User: The target is a DUF7124 domain-containing protein from Natronomonas.
Target sequence: MTDDAERITLAFELAALERLADPAGVIRDTMGWTSHLGIISDEPTHLVRKRARDYGFNPDFLPGPRSRHESLPKVKGQPEHDADRYILVAAHDDIEDAAERHGWEYRPVAEAAETAGWVLATETDDDEEHTGWP
Starting antibody Fv, numbered sequentially along each chain: VH: EVQLQQSGAELVKPGASVKLSCKASGYTFTLYGIHWVKQRPGRGLEWIGRINPNNGNTKYNEKFKSKATLTVDKPSSTAYMQLSSLTSEDSAVYYCARTKHPLLPHFDYWGQGTTLTVSS VL: QAVVTQESALTTSPGETVTLTCRSSTGAVTKSHDANWVQEKPDHLFTGLIGGTNRRTPGVPARFSGSLIGNKAALTITGAQTEDEAIYFCALLYGGVFVFGGGTKLTVL

The predicted pose of the binder on its target:
């Protein structure tokens, strides 16, 4: 109806969703103002789809056989995801340059949470991986 | 039509508390951030804080953490700001303002302001 | 807390191009500061003009544009009009906290 409606395609890295205390709630929040909402990940698609089901949502796009880096231009190039702005909420900074190069506005998940009022999960278990035991 | 209708002017005594309101209409209240801003004559604008109406999560300017409390009432689409322990420094015009897309805060509509006068 | 600095006043004429700037005490203004520009007209009439550095609010005239120039956020009015006489505030985002500049009073003579 209105030419003034700004269409948004939002991608979450799967790892970013995992950093949130309530990923399902965040997804419900973002579904209300995005035109297209999906997940990018280097994980196999069946695992990503299972996590989306656990969050209670059917993504508009999933990684398929593509890496995170390959997904950025591919999603943007598909007419069914056409939008005025393309936003990436990410846990990893290694994708930042690629995101900006392909016209995605990069947002680290911690900063996104502070801005939007989303709650981060408590982080505890990564410290044990560095113990070095055989 | 998007509107943010603020409560009327307040005249209060030092030490009291006041609760200002901002009633939203014309849009889905829970999808946009609500921010509160203070303006004193000739002093520009001070950002007080914001609330995510969907979950009640707040963020405050450090200066205002002990002064202001932000809440919402979803059924009435109304945001509130309570100011406590009022002094003459709290005399100002207070605005509520909306940001499009909570993740991508972009101020668009502002309320008309509520004048608060703290006087003995 | 960061300090956001704007010109206190600028004068221009109808038809001229004028640029208002917004400086951060913490260093260069980047896209992650999500610069916003807000216009205050007489009787406390506030309108959001620009957000996300360069994204015009729907309904705002095309003569208003936002950008990053040299380490600052900038609001450019191309072909200023008499009704553009107003106070213009920028706001920069720091970890979920907005900081407003002191405002620029634009006079159009």
């Amino acid at each position: 109806m209105t030419d003034d409606a700004e269409r948004i395609t939002l991608a979450f890295e799967l790892a970013a969703l995992e950093r949130l205390a309530d990923p399902a709630g965040v997804i419900r929040d973002t579904m209300g103002w995005t035109s297209h909402l999906g997940i990018i990940s280097d994980e196999p698609t069946h695992l990503v789809r299972k996590r989306a089901r656990d969050y209670g949502f059917n993504p508009d796009f999933l990684p398929g056989p593509r890496s995170r880096h390959e997904s950025l231009p591919k999603v943007k190039g598909q007419p069914e995801h056409d939008a005025d702005r393309y936003i990436l909420v990410a846990a990893h900074d290694d994708i930042e340059d690629a995101a900006e190069r392909h016209g995605w506005e990069y947002r680290p998940v911690a900063e996104a949470a502070e801005t939007a009022g989303w709650v981060l999960a408590t982080e505890t278990d990564d410290d044990e991986e560095h113990t070095g035991w055989p | 039509e998007v509107q943010l209708q603020q409560s009327g002017a307040e005249l209060v005594k030092p030490g009291a508390s006041v609760k200002l309101s901002c009633k939203a209409s014309g849009y889905t209240f829970t999808l946009y951030g609500i921010h509160w801003v203070k303006q004193r004559p000739g002093r520009g604008l001070e950002w007080i804080g914001r609330i995510n109406p969907n979950n009640g999560n707040t963020k405050y300017n450090e200066k205002f953490k002990s002064k202001a409390t932000l809440t919402v009432d979803k059924p009435s689409s109304t945001a509130y700001m309570q100011l406590s322990s009022l002094t003459s420094e709290d005399s100002a015009v207070y605005y509520c303002a909306r940001t499009k897309h909570p993740l991508l805060p972009h101020f668009d509509y502002w309320g008309q302001g509520t004048t608060l006068t703290v006087s003995s | 807390q960061a300090v956001v600095t704007q010109e206190s006043a600028l004068t221009t004429s109808p038809g001229e191009t004028v640029t208002l700037t917004c400086r951060s005490s913490t260093g260069a203004v980047t896209k992650s500061h999500d610069a916003n520009w807000v216009q205050e007209k007489p009787d406390h009439l506030f309108t959001g003009l620009i957000g996300g550095t360069n994204r015009r609010t729907p309904g705002v005239p095309a003569r208003f544009s936002g950008s990053l120039i040299g380490n600052k956020a900038a609001l450019t009015i191309t072909g200023a009009q008499t009704e553009d006489e107003a106070i213009y505030f920028c706001a920069l985002l720091y970890g979920g906290v907005f900081v407003f500049g002191g405002g620029t009073k634009l006079t159009v003579l």

Advisor: The structures and changes in binding described here all come from computation, not from measurement.

User: What does heavy P102→I do?

Advisor: Predicted binding stays about the same. In CDR-H3, the proline lies against target W33 and A116, while isoleucine keeps only A116. Neighboring heavy L103 also picks up A116, and heavy N57 gains a hydrogen bond to the backbone of target G117, which may offset the loss. The starting design remains the running best.

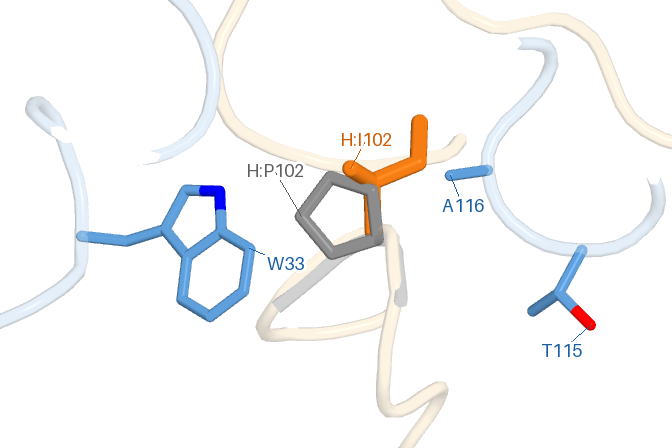
Heavy P102→I beside target W33, T115 and A116, with the old side chain gray, the new one orange and target residues blue. Only one of the repeated predictions is pictured each time, with dashes for its possible hydrogen bonds; some don't hold up in repeat predictions, and the text doesn't count them.

User: How about heavy N52→S/light G96→Y?

Advisor: Computed binding goes down, so neither is kept. Heavy N52 in CDR-H2 hydrogen-bonds to the backbone of target A116, and the shorter serine finds no lasting partner. Heavy R50 and N55 also lose backbone bonds, to target E114 and G117. The tyrosine in CDR-L3 rests on target E114, which glycine only grazes, and hydrogen bonds appear elsewhere, but these apparently cannot make up for the disturbed CDR-H2 network.

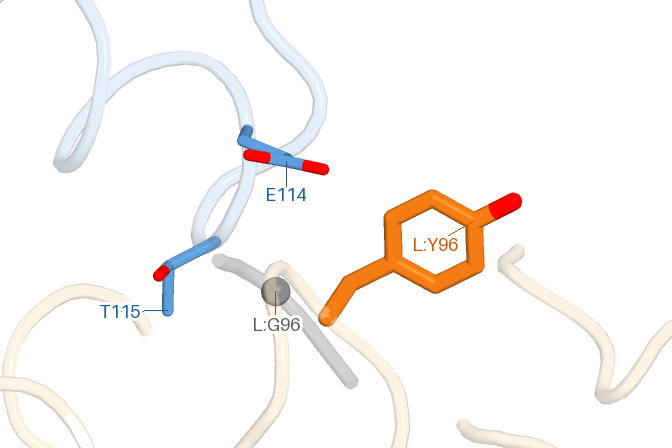
Light G96→Y with target E114 and T115.

User: And heavy R50→S/heavy N57→P/light K31→E?

Advisor: Predicted binding is much weaker, and the set is dropped. Heavy R50 no longer bonds to the backbone of target E114 and T115, and heavy position 57 leaves target G117. Light position 31 has no stable contact either way. The antibody shifts, losing the backbone bonds from heavy N52 and N55 and the salt bridge between heavy K59 and target E114. CDR-H2 looks like an anchor, though no single replacement can be blamed.

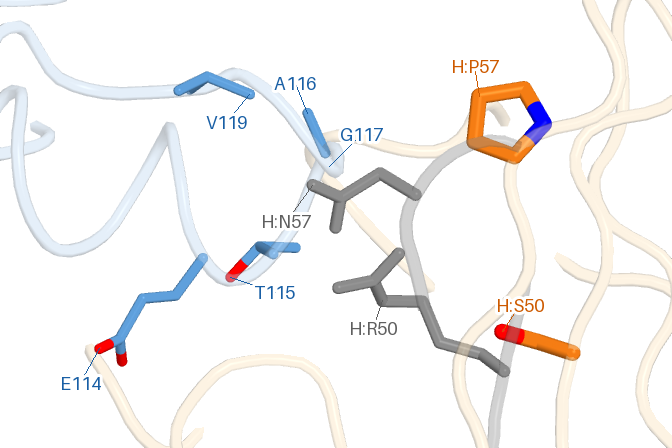
Heavy R50→S/heavy N57→P near target E114, T115, A116 and G117.

User: What happens with heavy P102→K?

Advisor: Computed binding goes up, making this the running best. Lysine gives up proline's contact with target W33, keeps A116 and forms a salt bridge with target D29. Its long hydrocarbon stem can lie against the alanine while its charged tip reaches the acid, which plausibly explains why it helps where isoleucine does not.

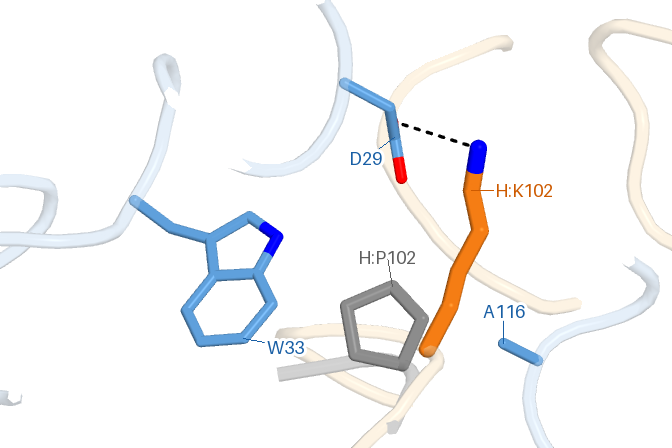
Heavy P102→K with target D29, W33 and A116.

User: What comes of heavy Y32→V/heavy H101→N/heavy K102→P?

Advisor: There is little change in predicted binding, and the running best stands. Heavy position 32 in CDR-H1 has no consistent target contact, and asparagine at heavy 101 touches target W33 as histidine does. The restored proline trades the bridge to target D29 for W33, and light D34 loses a bridge to target R85. The contacts do not explain why this costs so little; the other replacements may compensate.

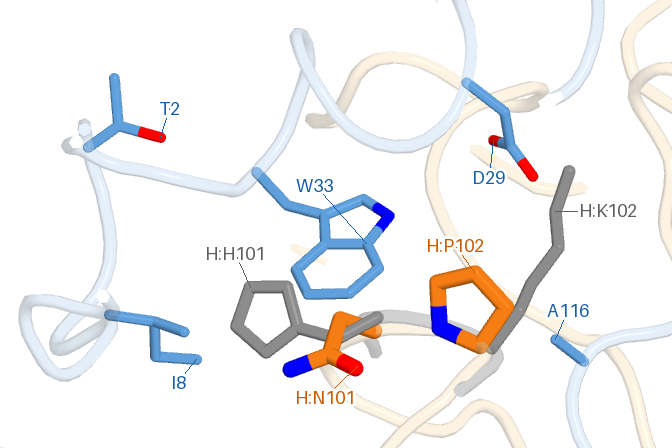
Heavy K102→P/heavy H101→N near target I8, D29, W33 and A116.

User: Where does heavy L104→S/light D34→Q lead?

Advisor: Computed binding holds roughly level, so the pair is not adopted. Heavy L104 in CDR-H3 sits against target W33, R85 and I87, whereas serine hydrogen-bonds to target R85 and R107. In CDR-L1, glutamine gives up aspartate's salt bridges to those arginines but also removes a negative charge near target E105. Polar gains and relieved repulsion may balance the lost packing and bridges.

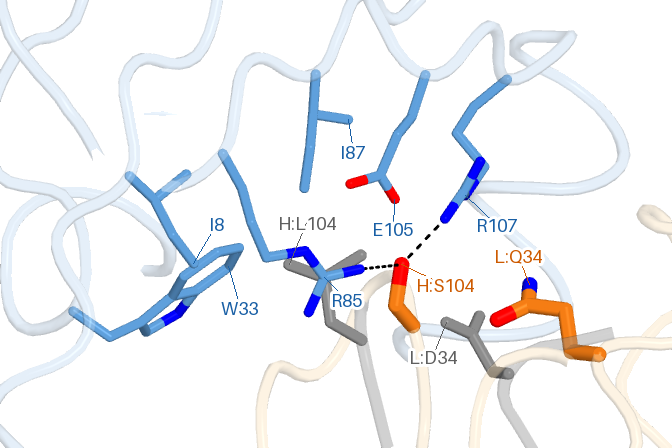
Heavy L104→S/light D34→Q among target W33, R85, I87, E105 and R107.

User: What about heavy H101→Y/light G95→S?

Advisor: Predicted binding hardly moves, and neither is retained. Tyrosine lies on target W33 much as histidine does. In CDR-L3, glycine only brushes target E114 and T115, and serine only brushes E114, so the interface gains nothing substantial.

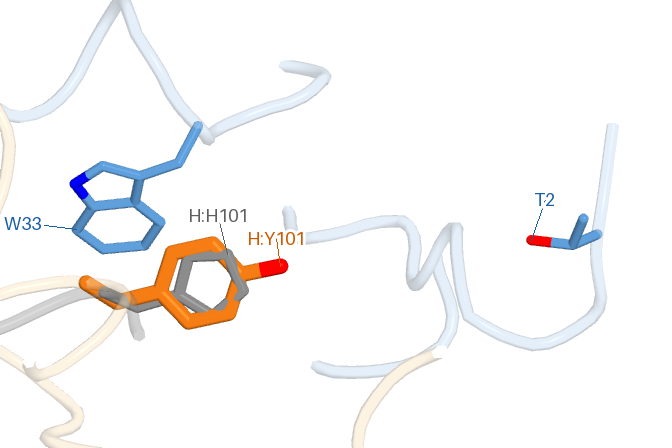
Heavy H101→Y with target T2 and W33.

User: And heavy H101→Y by itself?

Advisor: Again computed binding is essentially unchanged. The larger ring reaches target I8 as well as W33, so there seems to be room for it, but the added contact brings no clear benefit. The running best keeps its histidine.

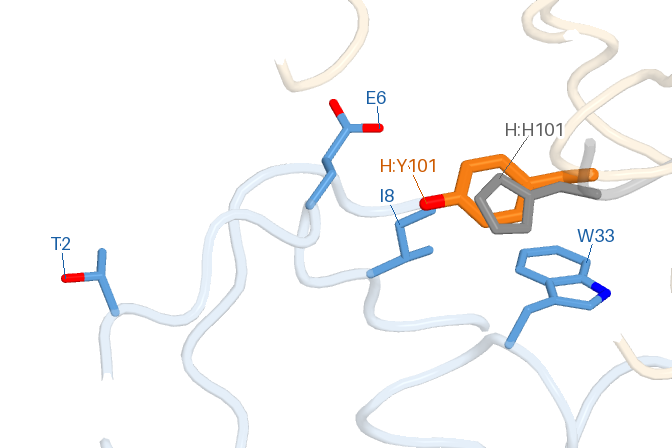
Heavy H101→Y with target E6, I8 and W33.

User: How does heavy K102→Y/light S32→W/light D34→Q fare?

Advisor: Computed binding falls sharply, and all are discarded. Tyrosine keeps target A116 but cannot form lysine's salt bridge to D29, and glutamine loses the bridges to target R85 and R107. Where serine barely reaches the target, tryptophan in CDR-L1 spreads over target Y106, R107, P108 and E111. The antibody shifts and makes new salt bridges elsewhere, yet the added bulk and lost charge pairs probably outweigh them.

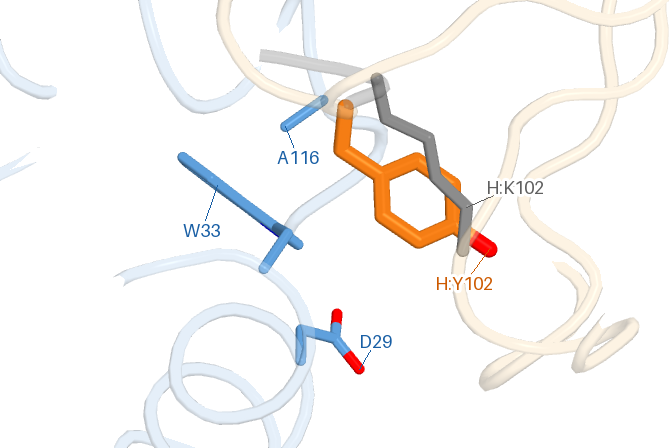
Heavy K102→Y with target D29, W33 and A116.

User: What is the effect of heavy R50→Q/light R55→Y?

Advisor: Predicted binding is weaker, so both arginines stay. Glutamine preserves the hydrogen bond to the backbone of target T115 but not to E114. Light R55 in CDR-L2 bridges to target E6 and bonds to the backbone of D84, while tyrosine only lies against target R85. Removing the like-charge pairing with R85 apparently does not repay the lost polar contacts.

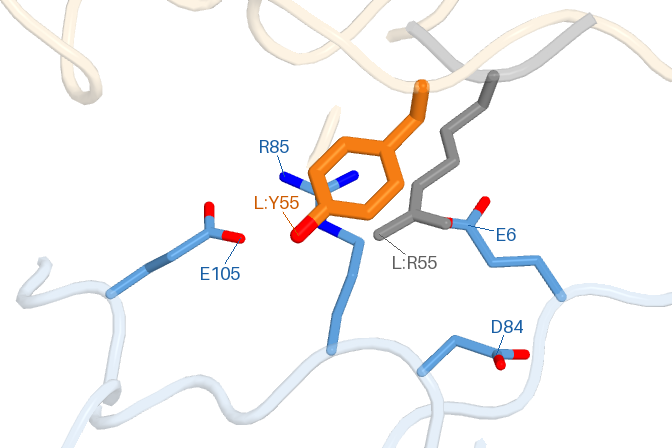
Light R55→Y with target E6, D84, R85 and E105.

User: What does heavy H101→N/light S32→E give?

Advisor: No real difference in computed binding, so the running best is unchanged. Asparagine again maintains the contact with target W33. Glutamate lies more fully against target R107 than serine does, but forms no salt bridge despite the opposite charges. Light R55 meanwhile loses its packing on target R85.

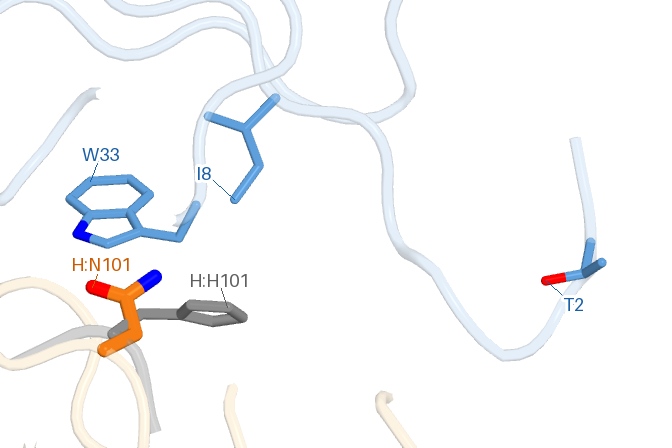
Heavy H101→N with target T2, I8 and W33.

User: How about heavy Y32→P/light G95→Y?

Advisor: Predicted binding is stronger, and both join heavy K102 in the running best. Glycine at light 95 only skims target E114 and T115, while tyrosine settles against the helix at target E111. That added surface is a plausible source of the gain, even though light D34 loses its bridge to target R85. Heavy position 32 makes no lasting target contact, but proline could help by stiffening its loop, so the credit cannot be divided.

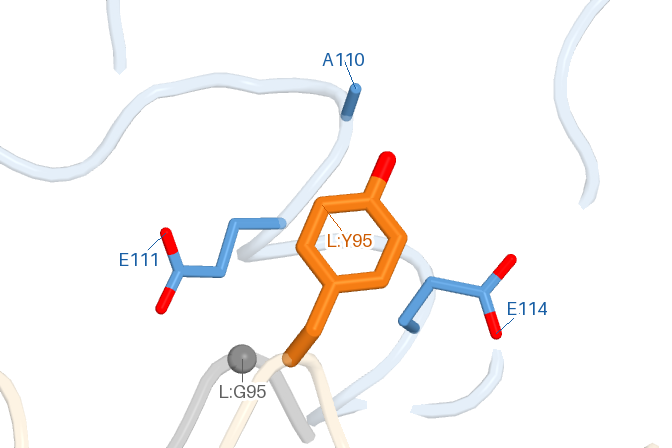
Light G95→Y with target A110, E111 and E114.

User: And heavy L103→F/light D34→N?

Advisor: Computed binding goes down, and the pair is set aside. Heavy L103 in CDR-H3 nestles among target W33, A112 and W118. Phenylalanine additionally reaches target I87, V89 and R107, but heavy L104 loses target R85 and light L93 loses target T115, which suggests crowding. Asparagine also gives up the salt bridge to target R107, so either replacement could be responsible.

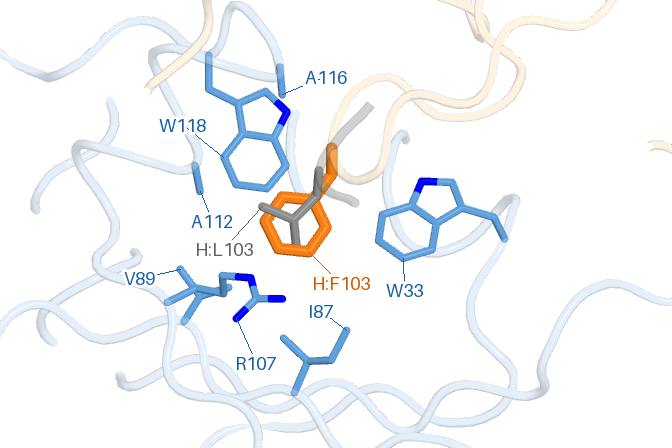
Heavy L103→F among target W33, I87, V89, R107, A112 and W118.

User: What follows from heavy N57→V/heavy T99→S/heavy H101→Y?

Advisor: Predicted binding strengthens, and all three enter the running best. Valine rests on target G117 as asparagine does, and heavy position 99 has no persistent target contact either way. Tyrosine now hydrogen-bonds to target E6 while touching I8 and W33, and light R55 bonds to the backbone of target D84. Since this tyrosine alone makes no difference in an earlier round, the gain may depend on its companions or on the changed background.

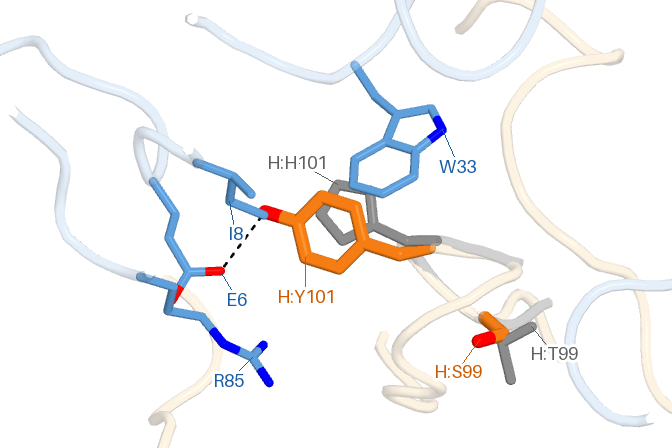
Heavy H101→Y/heavy T99→S near target E6, I8, W33 and R85.

User: What does heavy K102→Y do on its own?

Advisor: Computed binding drops steeply, so lysine stays. Tyrosine holds on to target A116 but loses the salt bridge to D29, and this replacement alone could account for much of the earlier drop involving it. Lost charge is probably not the whole reason, since proline and isoleucine lack the bridge without such a penalty. The bulky ring may also fit poorly.

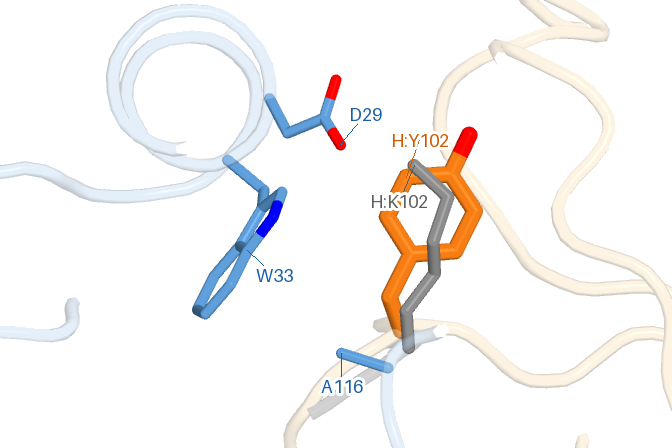
Heavy K102→Y with target D29, W33 and A116.

User: What about light Y95→F?

Advisor: Predicted binding is about equal, and tyrosine remains. Both rings lie against target A110, E111 and E114. The hydroxyl therefore seems dispensable, with the flat aromatic surface doing the work at this position.

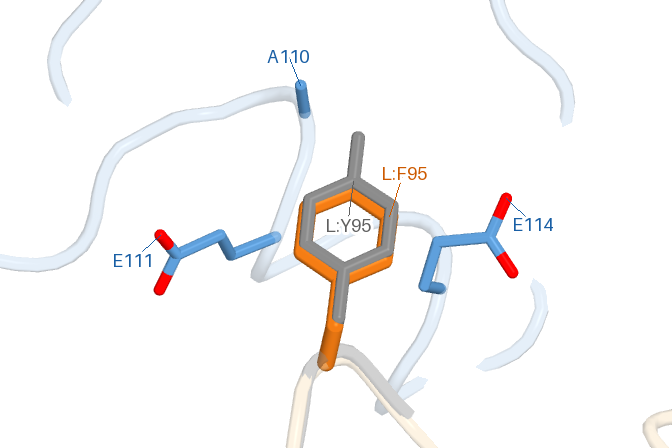
Light Y95→F with target A110, E111 and E114.

User: And heavy L104→Y/light G96→S?

Advisor: The pair makes predicted binding far weaker and is not kept. Tyrosine retains leucine's contacts with target R85 and I87 and adds R107, while serine presses on target E114. Backbone hydrogen bonds appear nearby, but light R55 loses its bond to target D84 and light Y95 loses target A110. The ring may be too large, or CDR-L3 may need glycine's flexibility; the contacts do not settle which.

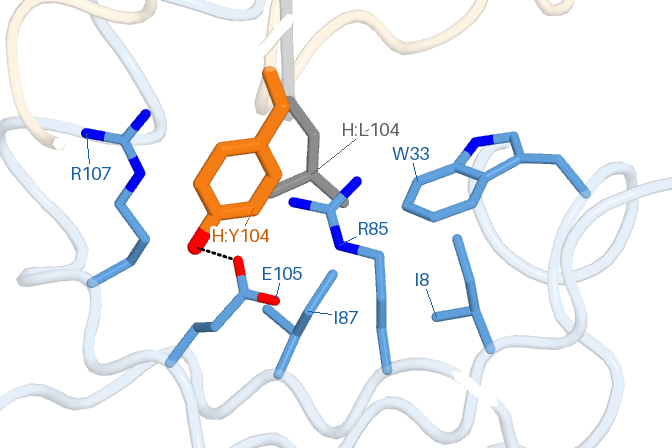
Heavy L104→Y among target W33, R85, I87 and R107.

User: Which design is best overall, and what does this target want from a binder?

Advisor: The best carries heavy Y32→P/N57→V/T99→S/H101→Y/P102→K and light G95→Y. Its predicted binding is much stronger than the starting design's, and its interface is modelled with confidence.
Final sequence: VH: EVQLQQSGAELVKPGASVKLSCKASGYTFTLPGIHWVKQRPGRGLEWIGRINPNNGVTKYNEKFKSKATLTVDKPSSTAYMQLSSLTSEDSAVYYCARSKYKLLPHFDYWGQGTTLTVSS VL: QAVVTQESALTTSPGETVTLTCRSSTGAVTKSHDANWVQEKPDHLFTGLIGGTNRRTPGVPARFSGSLIGNKAALTITGAQTEDEAIYFCALLYYGVFVFGGGTKLTVL

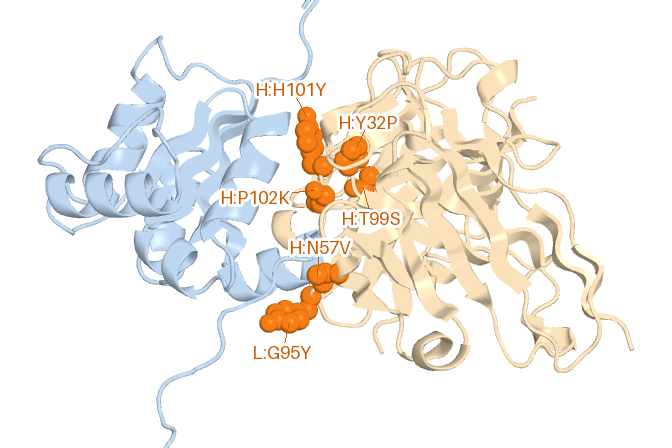
The whole final complex, with the target pale blue, the antibody pale orange and side chains that differ from the start as orange spheres.

The predictions favor hydrogen-bond donors at heavy R50, N52 and N55 along the target backbone from E114 to G117, with heavy K59 pairing with target E114. In CDR-H3, they favor leucine at heavy 103 among target W33, A112 and W118, and lysine at heavy 102 reaching target D29, the only gain isolated to one replacement. Heavy 104 suits leucine against target R85 and I87, though serine is tolerated in one combination. Heavy 101 is permissive, with tyrosine able to reach target E6.

On the light chain, they favor an aromatic ring at 95 against target A110, E111 and E114, arginine at 55 near target E6 and D84, and, less firmly, aspartate at 34 facing target R107.

They argue most clearly against tyrosine at heavy 102. Combined replacements also caution against shortening heavy R50 or N52, putting rings at heavy 103 or 104, and replacing light G96. Touching more of this target does not by itself improve predicted binding, particularly when existing hydrogen bonds and salt bridges are lost along the way.